Shaping a minibinder against an anti-anti-sigma factor

The target was an anti-anti-sigma factor from Actinomycetes. Its binding site spanned several helices and their neighboring loops, mixing nonpolar side chains with arginines and a few acidic residues. The binder was a 94-residue protein with four helices. Every structure and outcome here reflects a computer model's view of the interface, and none was measured in a lab.

Target sequence: MLQSGGGAGLTLLTTVRDDALVLVTAAGEIDAASVGDFRLVLAQACGVGDKLVVDLSRVRFLSCAGLRALEEASRERPALSVVATGRLVLRAFDVSGVGDAVDVRPRLTEACAFARA

Starting binder sequence: MSKEELKKKNKKYADEAGKNPEFEKKLAEKSGELADEVYEASEGLEDENLTDEHIIYHFQETVDAIFELLPELKGKEEEKEELKKAVADLLKNN

Backbone model:
């Protein structure tokens, strides 16, 4: 699935790796205009495999709705792990408390290891 | 205000957002605008150029937006200022 960055300012790509690990990669902003697409992709990913990694390393902004969507997805897939490196995104997890419920890692390899454990 | 009290209050506002699509949309719009403003001010629009001051500003202005957008919070200036201070304290302590 291909989405350009010209419309909602968010690009989403889902890939399925070995052993049913599903990787959702996002770039841009998860804001009022794009969070609906983000929710749909997370829901689809939860239906595809047991292991889910959401890579937000290219995301500049993550709204409250986006944080809630991740928390909901982690309840459905407890081994869900998130890659996050942007300072605003990381602190959003801290300030919201969602980081206490959702595994957040700085590197894709670490997030994949968590999801596979 | 402790870190745990801050997280509890933010959980309450997140729960309110889930019950109120218009509030959720307006908050996301405002906080997205604030993020754009912060990146513009950081010169070069790179995440690594964001300072602690940029980040604190973003989240404190988000608190302002929450208190403006929820009718039950209007006029609660002392509570708003207490929350803004707690946010700054959390963000400074990494």
């Amino acid at each position: 699935m291909l989405q350009s960055g010209g419309g909602a300012g968010l690009t989403l790509l889902t890939t399925v790796r070995d052993d049913a690990l599903v990787l959702v990669t996002a770039a841009g902003e998860i804001d009022a205009a794009s969070v609906g697409d983000f929710r749909l992709v997370l829901a689809q990913a939860c239906g595809v495999g047991d292991k889910l990694v959401v890579d937000l390393s290219r995301v500049r902004f993550l709204s409250c709705a986006g944080l809630r969507a991740l928390e909901e997805a982690s309840r459905e897939r407890p081994a869900l792990s998130v890659v996050a490196t942007g300072r605003l995104v990381l602190r959003a997890f801290d300030v919201s408390g969602v980081g206490d419920a959702v595994d957040v890692r700085p590197r894709l390899t670490e997030a994949c290891a968590f999801a596979r454990a | 205000m402790s870190k745990e009290e801050l997280k509890k209050k933010n959980k309450k506002y997140a729960d309110e957002a889930g019950k109120n699509p218009e509030f959720e949309k307006k908050l996301a719009e405002k906080s997205g605008e604030l993020a754009d403003e912060v990146y513009e001010a950081s010169e070069g629009l790179e995440d690594e150029n964001l300072t602690d001051e940029h980040i604190i500003y973003h989240f404190q202005e988000t608190v302002d937006a929450i208190f403006e957008l929820l009718p039950e919070l209007k006029g609660k200036e002392e509570e708003k200022e207490e929350l803004k201070k707690a946010v700054a304290d959390l963000l400074k302590n990494n």

Each candidate was made from the best design so far, called the parent, and compared with it. All changes were in the binder, and residues belong to the binder unless marked as the target's.

The first candidate carried A35Y/L91W, which, per the model, probably lowered affinity by a large margin. In the parent, A35 on helix 2 rested against target F61, while L91 on helix 4 touched target R91 and V95 and hydrogen-bonded to that arginine through its backbone. The candidate could not be placed on the target with confidence. Either large ring may have crowded a close fit, and both changes were dropped.

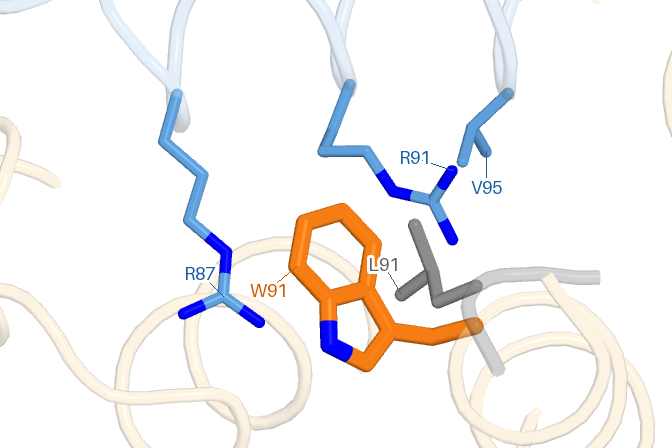
L91W beside target R87, R91 and V95, with the old side chain in gray, the new one in orange and target residues in blue. Only one of the repeated predictions is pictured each time, with dashes for its possible hydrogen bonds; the discussion ignores those that don't recur across predictions.

With H58K/F59D on the binder, predicted affinity fell sharply. These neighbors on helix 3 had covered a largely nonpolar patch, H58 lying against target F61 and L88, and F59 against target L88, R91, A92 and V95. No reliable binding arrangement emerged afterward. Swapping rings for charged groups probably sacrificed packing and made the surface costly to bury, though the two effects could not be separated.

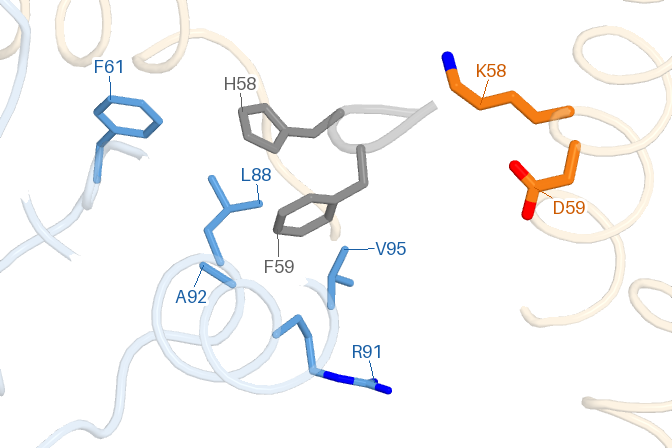
H58K and F59D laid onto the parent's pose, with target F61, L88, R91, A92 and V95.

With L91Q alone, the binder was expected to bind far less tightly. The model no longer settled on a convincing complex. Glutamine has the same backbone atoms that L91 used to bond to target R91, so the likelier cause was its polar amide, a poor substitute for leucine against target V95 and the arginine's hydrocarbon stem.

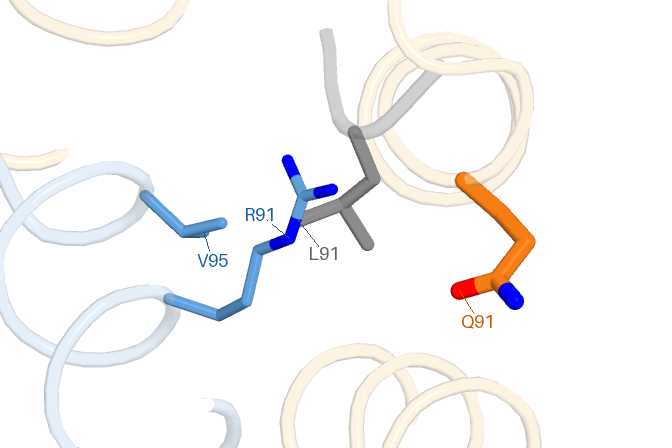
L91Q with target R91 and V95.

Once the binder acquired G18S/D52V, the modelled complex was much less stable. G18 on helix 1 had only grazed target R68, whereas D52 on helix 3 had formed a salt bridge with target R87. Valine cannot supply that charge, which offers one explanation. However, the candidate's position was too uncertain to inspect, and serine at position 18 might also have contributed.

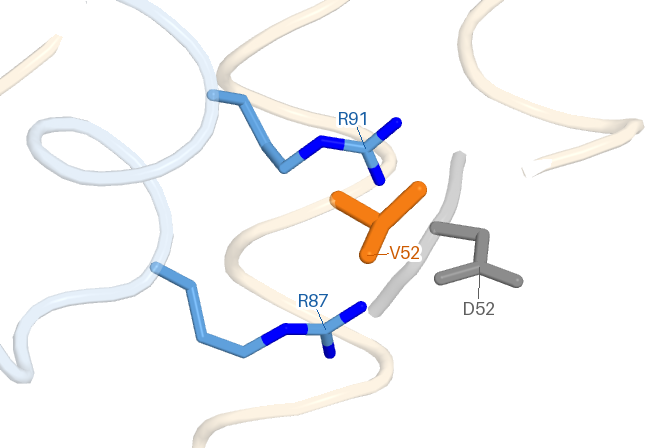
D52V laid onto the parent's pose, with target R87 and R91.

Relative to the parent, Y39I/N94Y made a poorer predicted binder. Y39 on helix 2 had leaned on target R60 and L88 and hydrogen-bonded to the arginine's backbone, but isoleucine held no consistent contact. At the binder's tail, Y94 packed against target R91 and D94 and bonded to the aspartate, where asparagine had hardly reached the target. The binder shifted, gaining contacts on helix 1 while helix 2 lost its hold on target A32 and F61. The gains apparently did not cover the losses.

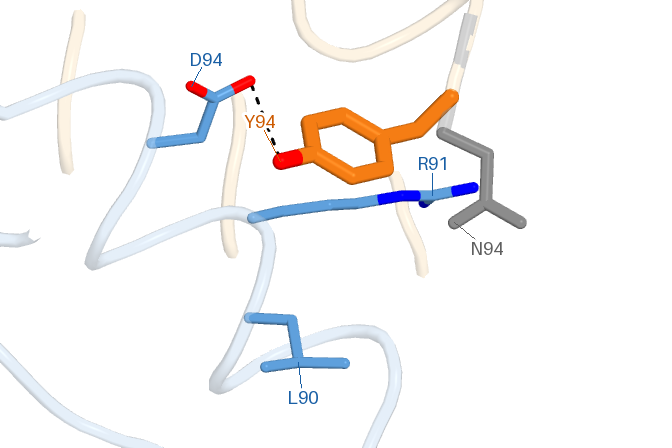
N94Y with target L90, R91 and D94, the parent laid onto the new pose.

The affinity prediction for L45N/F59V was a steep decline from the parent. The loop residue L45 had only brushed target R60, while F59 had sat among target L88, R91, A92 and V95. No dependable placement was found for the candidate. Valine is nonpolar but much shorter than phenylalanine, so it plausibly left that patch underfilled, although L45N was not tested separately.

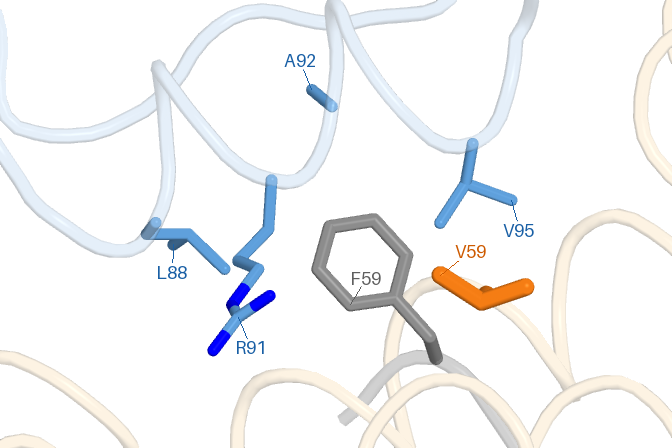
F59V with target L88, R91, A92 and V95.

According to the model, E29R/L91M probably cut affinity severely. E29 on helix 2 had made only glancing contact with target A32, and L91 had lain against target R91 and V95. The new complex was too uncertain to read. Flexible methionine may have fitted less well than branched leucine, or the charge reversal at position 29 may have done harm.

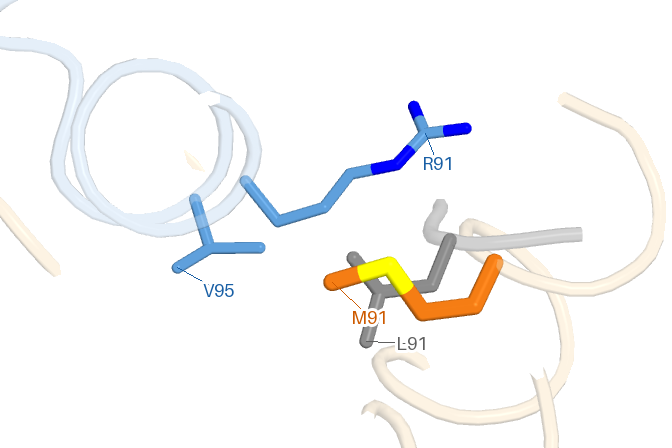
L91M with target R91 and V95.

When the binder carried D47N, its computed affinity fell. D47, in the loop between helices 2 and 3, had nestled against target G86 and R87 and hydrogen-bonded to the latter's backbone. Asparagine kept none of this reliably, perhaps because a neutral amide accepts such a bond less strongly than a carboxylate. The binder also moved, drawing helix 1 toward target D94 and taking S31 and A35 off target F61. The starting design remained the parent.

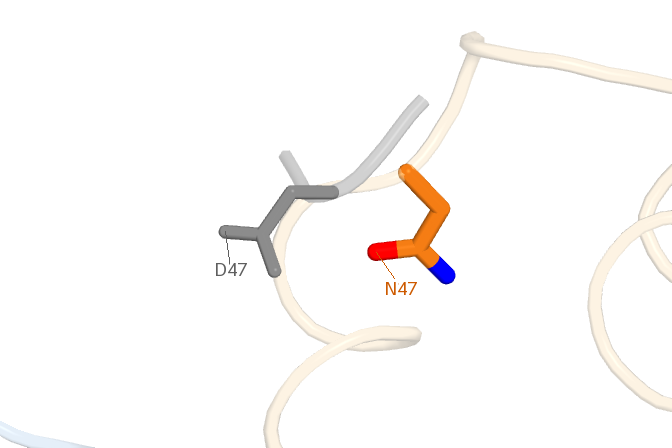
D47N with the parent laid onto the new pose and no target residue close enough to draw.

With L45G, the binder was expected to bind more tightly. Leucine had scarcely met target R60, but the glycine backbone formed a hydrogen bond to it. Elsewhere, A14 came to rest on target R68. Glycine can adopt backbone angles that other residues find difficult, which may have let the loop turn toward the arginine. This candidate became the parent.

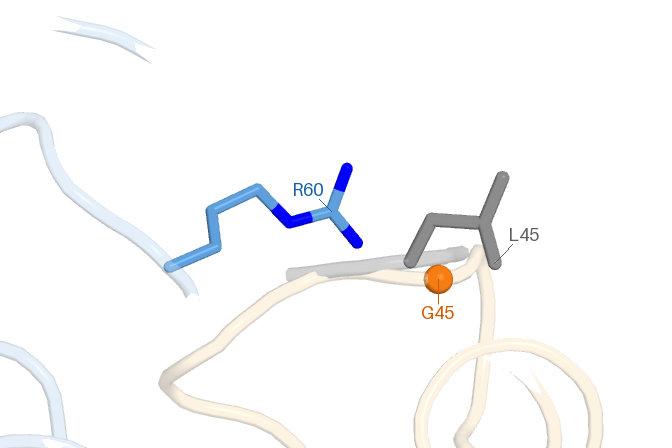
L45G with target R60.

Adding E79K made the predicted complex less stable. Neither glutamate nor lysine at this helix 4 position touched the target consistently. A14 lost its contact with target R68 and F59 gained one with target L88, but these distant differences did not clearly explain the result. E79 was retained.

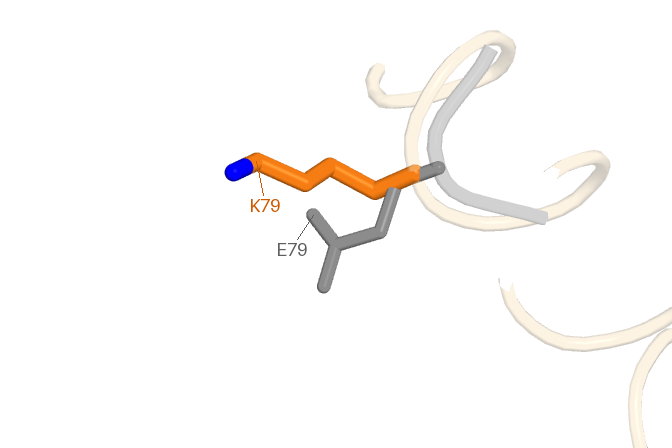
E79K, with no target residue close enough to draw.

Compared with the parent, Y39F/L90F made a better binder in the model. F39 stayed against target R60, without the tyrosine's hydrogen bond or its contact with target L88. On helix 4, L90 had touched target D94 in this parent, and F90 reached target V95 as well. D36 gained a salt bridge to target R60, while G45 lost its bond to that residue and F59 traded target V95 for L88. Broader nonpolar coverage by F90 may have helped, but neither change was isolated. Both were carried forward.

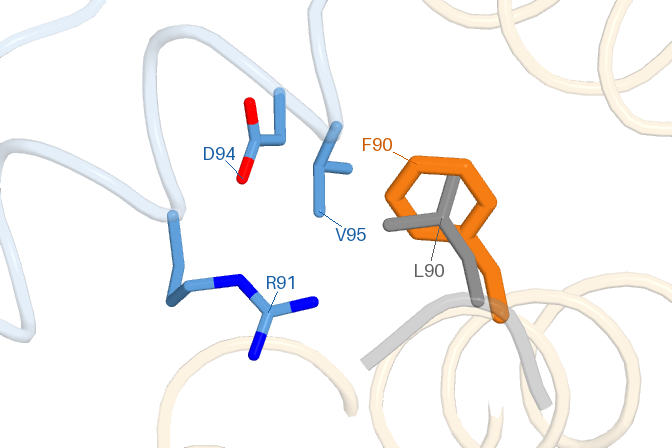
L90F with target R91, D94 and V95.

For K7R, predicted affinity showed no real departure from the parent. Like lysine, arginine at this helix 1 position lay against target G97 and formed a salt bridge with target D100. It added a hydrogen bond to the backbone of target D94 without evident benefit, suggesting that either long, positive side chain could do the job. The parent kept K7.

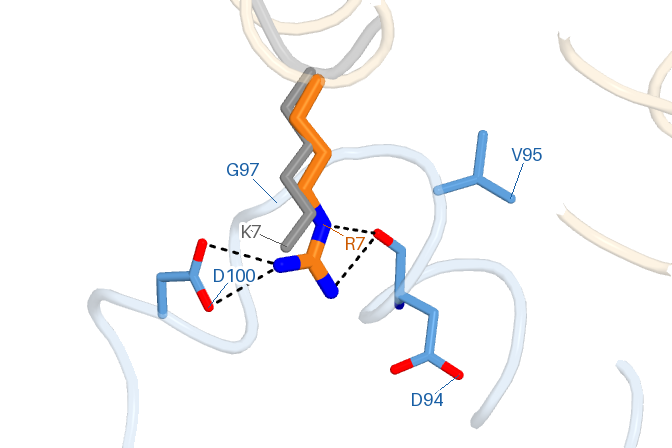
K7R with target D94, V95, G97 and D100.

Per the model, I55F probably lowered affinity greatly. I55 on helix 3 had packed against target R87 and R91, whereas phenylalanine sat among target F61, L62, L88, V89 and A92. That looks like a good home for a ring, but the whole binder shifted, separating A28 from target A32, S31 from target F61 and K7 from target G97. Better local burial seems to have come at the expense of the wider interface, and the change was discarded.

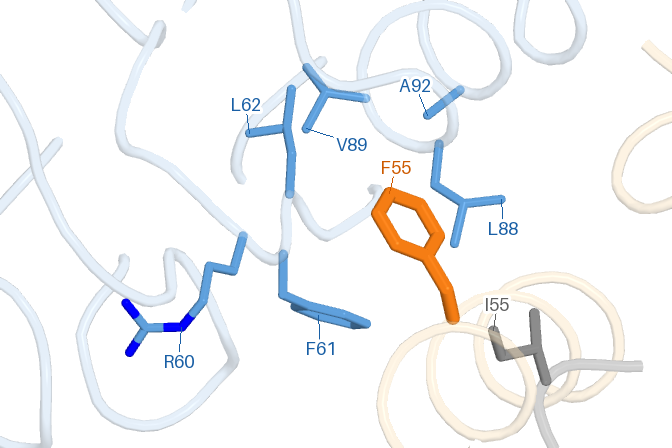
I55F with target R60, F61, L62, L88, V89 and A92, the parent laid onto the new pose.

When the binder carried N10G/F39H, its predicted affinity dropped steeply. N10 on helix 1 had hydrogen-bonded to the backbone of target V95, and F39 had rested on target R60. The candidate had no trustworthy placement. Glycine removes the bonding side chain and tends to loosen helices, while histidine offers a smaller, more polar ring. Either could have been responsible, and neither was kept.

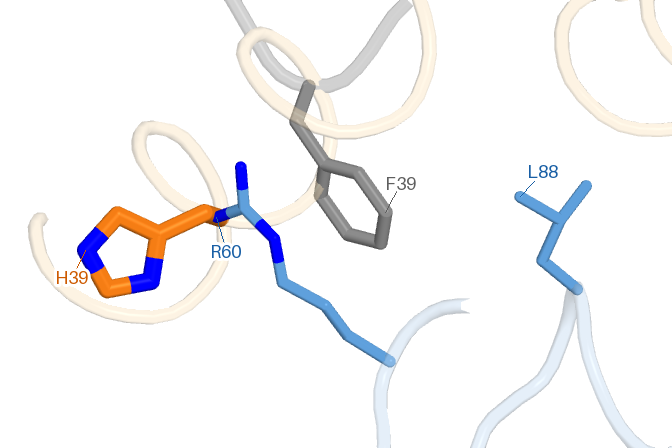
F39H laid onto the parent's pose, with target R60 and L88.

With L6M/S31Q, tighter binding was expected. L6 on helix 1 had made no lasting contact, but methionine reached target V95. On helix 2, S31 had touched only target F61, whereas glutamine extended along target F61, S63 and C64 and hydrogen-bonded to the cysteine's backbone. K11 gained a salt bridge to target E71 and A14 met target C64 and R68, although D52 and I55 let go of target R87. Extra reach at one or both positions probably helped, and the pair entered the parent together.

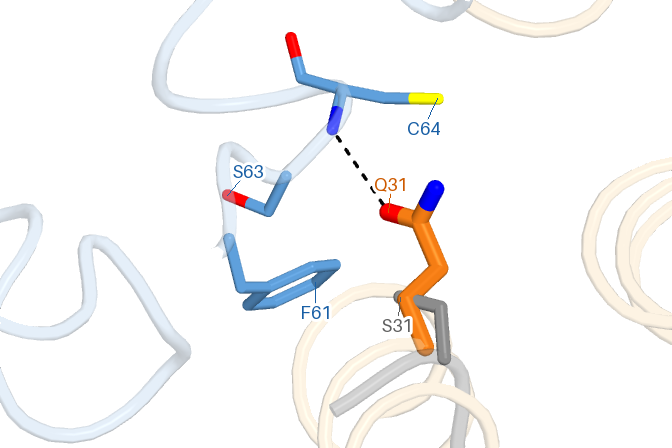
S31Q with target F61, S63 and C64.

Once the binder acquired E24Y, the modelled complex was less stable. E24 on helix 2 had formed salt bridges with target R39 and R68 while touching target A65. Tyrosine packed against target C64, A65 and R68 and bonded to the cysteine's backbone, but gave up the charge pairing. A negative side chain apparently suited these arginines better, so E24 stayed.

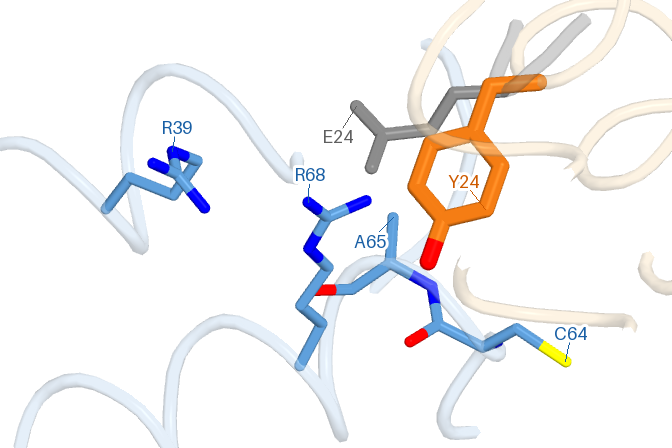
E24Y with target R39, C64, A65 and R68.

Relative to the parent, L27I/I55W made a far poorer predicted binder. L27 on helix 2 had touched target C64, a contact isoleucine did not hold. Position 55 left target R91 for the same nonpolar pocket that phenylalanine had occupied, and the binder again shifted, pulling A28 off target A32 and Q31 off target F61. The resemblance to I55F pointed to the large ring, without clearing L27I. Both changes were dropped.

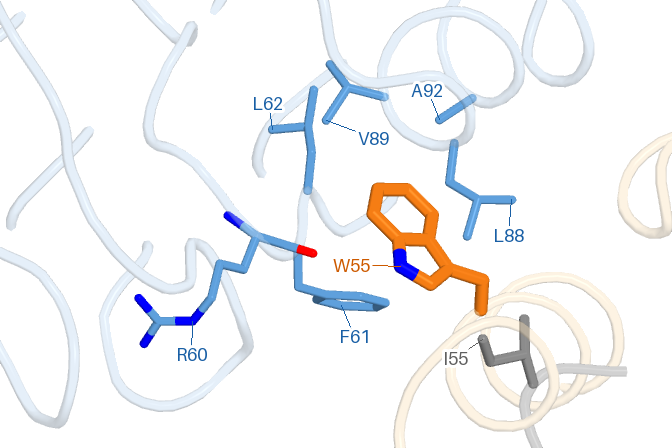
I55W with target R60, F61, L62, L88, V89 and A92, the parent laid onto the new pose.

The affinity forecast for E29P/E48M was a large decline from the parent. The backbone of loop residue E48 had hydrogen-bonded to target R87, and E29 had skimmed target A32. Neither replacement kept a stable contact. Despite some gains elsewhere, A14 and L27 lost target C64, and E24 lost its salt bridge to target R39. Proline may have distorted helix 2, though the loop change could also have mattered. The parent stood.

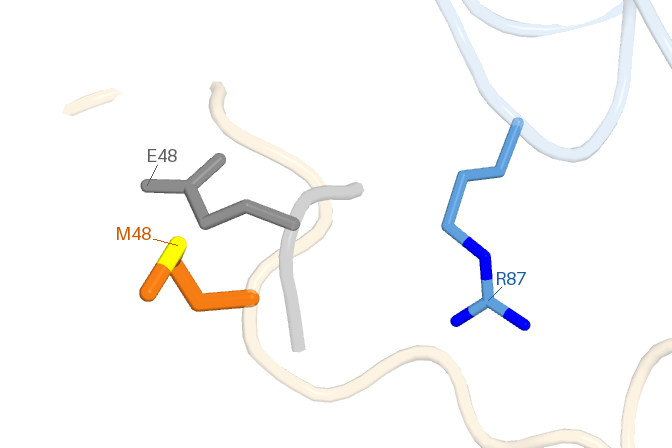
E48M with target R87.

The best design overall was the L6M/S31Q candidate, which differed from the start by L6M/S31Q/Y39F/L45G/L90F. It was predicted to bind far better than the starting design, and its interface was modelled with confidence.

Final binder sequence: MSKEEMKKKNKKYADEAGKNPEFEKKLAEKQGELADEVFEASEGGEDENLTDEHIIYHFQETVDAIFELLPELKGKEEEKEELKKAVADFLKNN

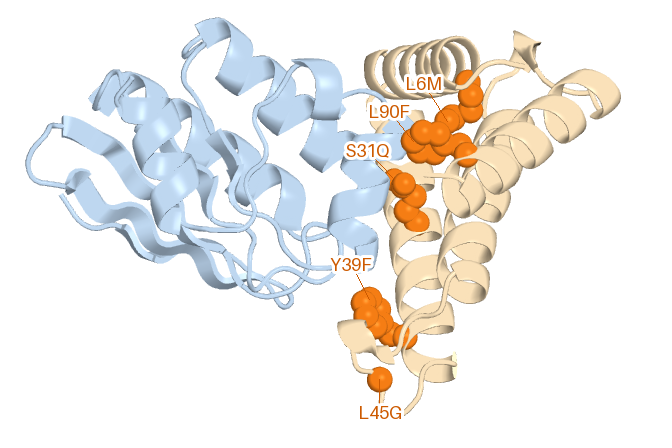
The whole final complex, with the target in pale blue, the binder in pale orange and side chains that differ from the start as orange spheres.

Taken together, the predictions favored close, mostly nonpolar packing over target F61, L88, A92 and V95. That meant rings at binder positions 39, 58 and 59, a small alanine at 35, isoleucine at 55 and leucine at 91. M6 and F90 extended the coverage of target V95, and Q31 reached the backbone of target C64. Of these preferences, only those at 55 and 91 were tested by single changes.

Around that center, the predictions favored acidic E24 facing target R39 and R68, D47 at the backbone of target R87, lysine or arginine at 7 facing target D100, and glycine at loop position 45. Paired changes also suggested keeping N10 and avoiding proline in helix 2 or charged replacements at 58 and 59. The clearest things to avoid were a polar amide at 91, loss of the acid at 24 or 47, lysine at 79, and a large aromatic at 55, which found new contacts but displaced the rest of the binder.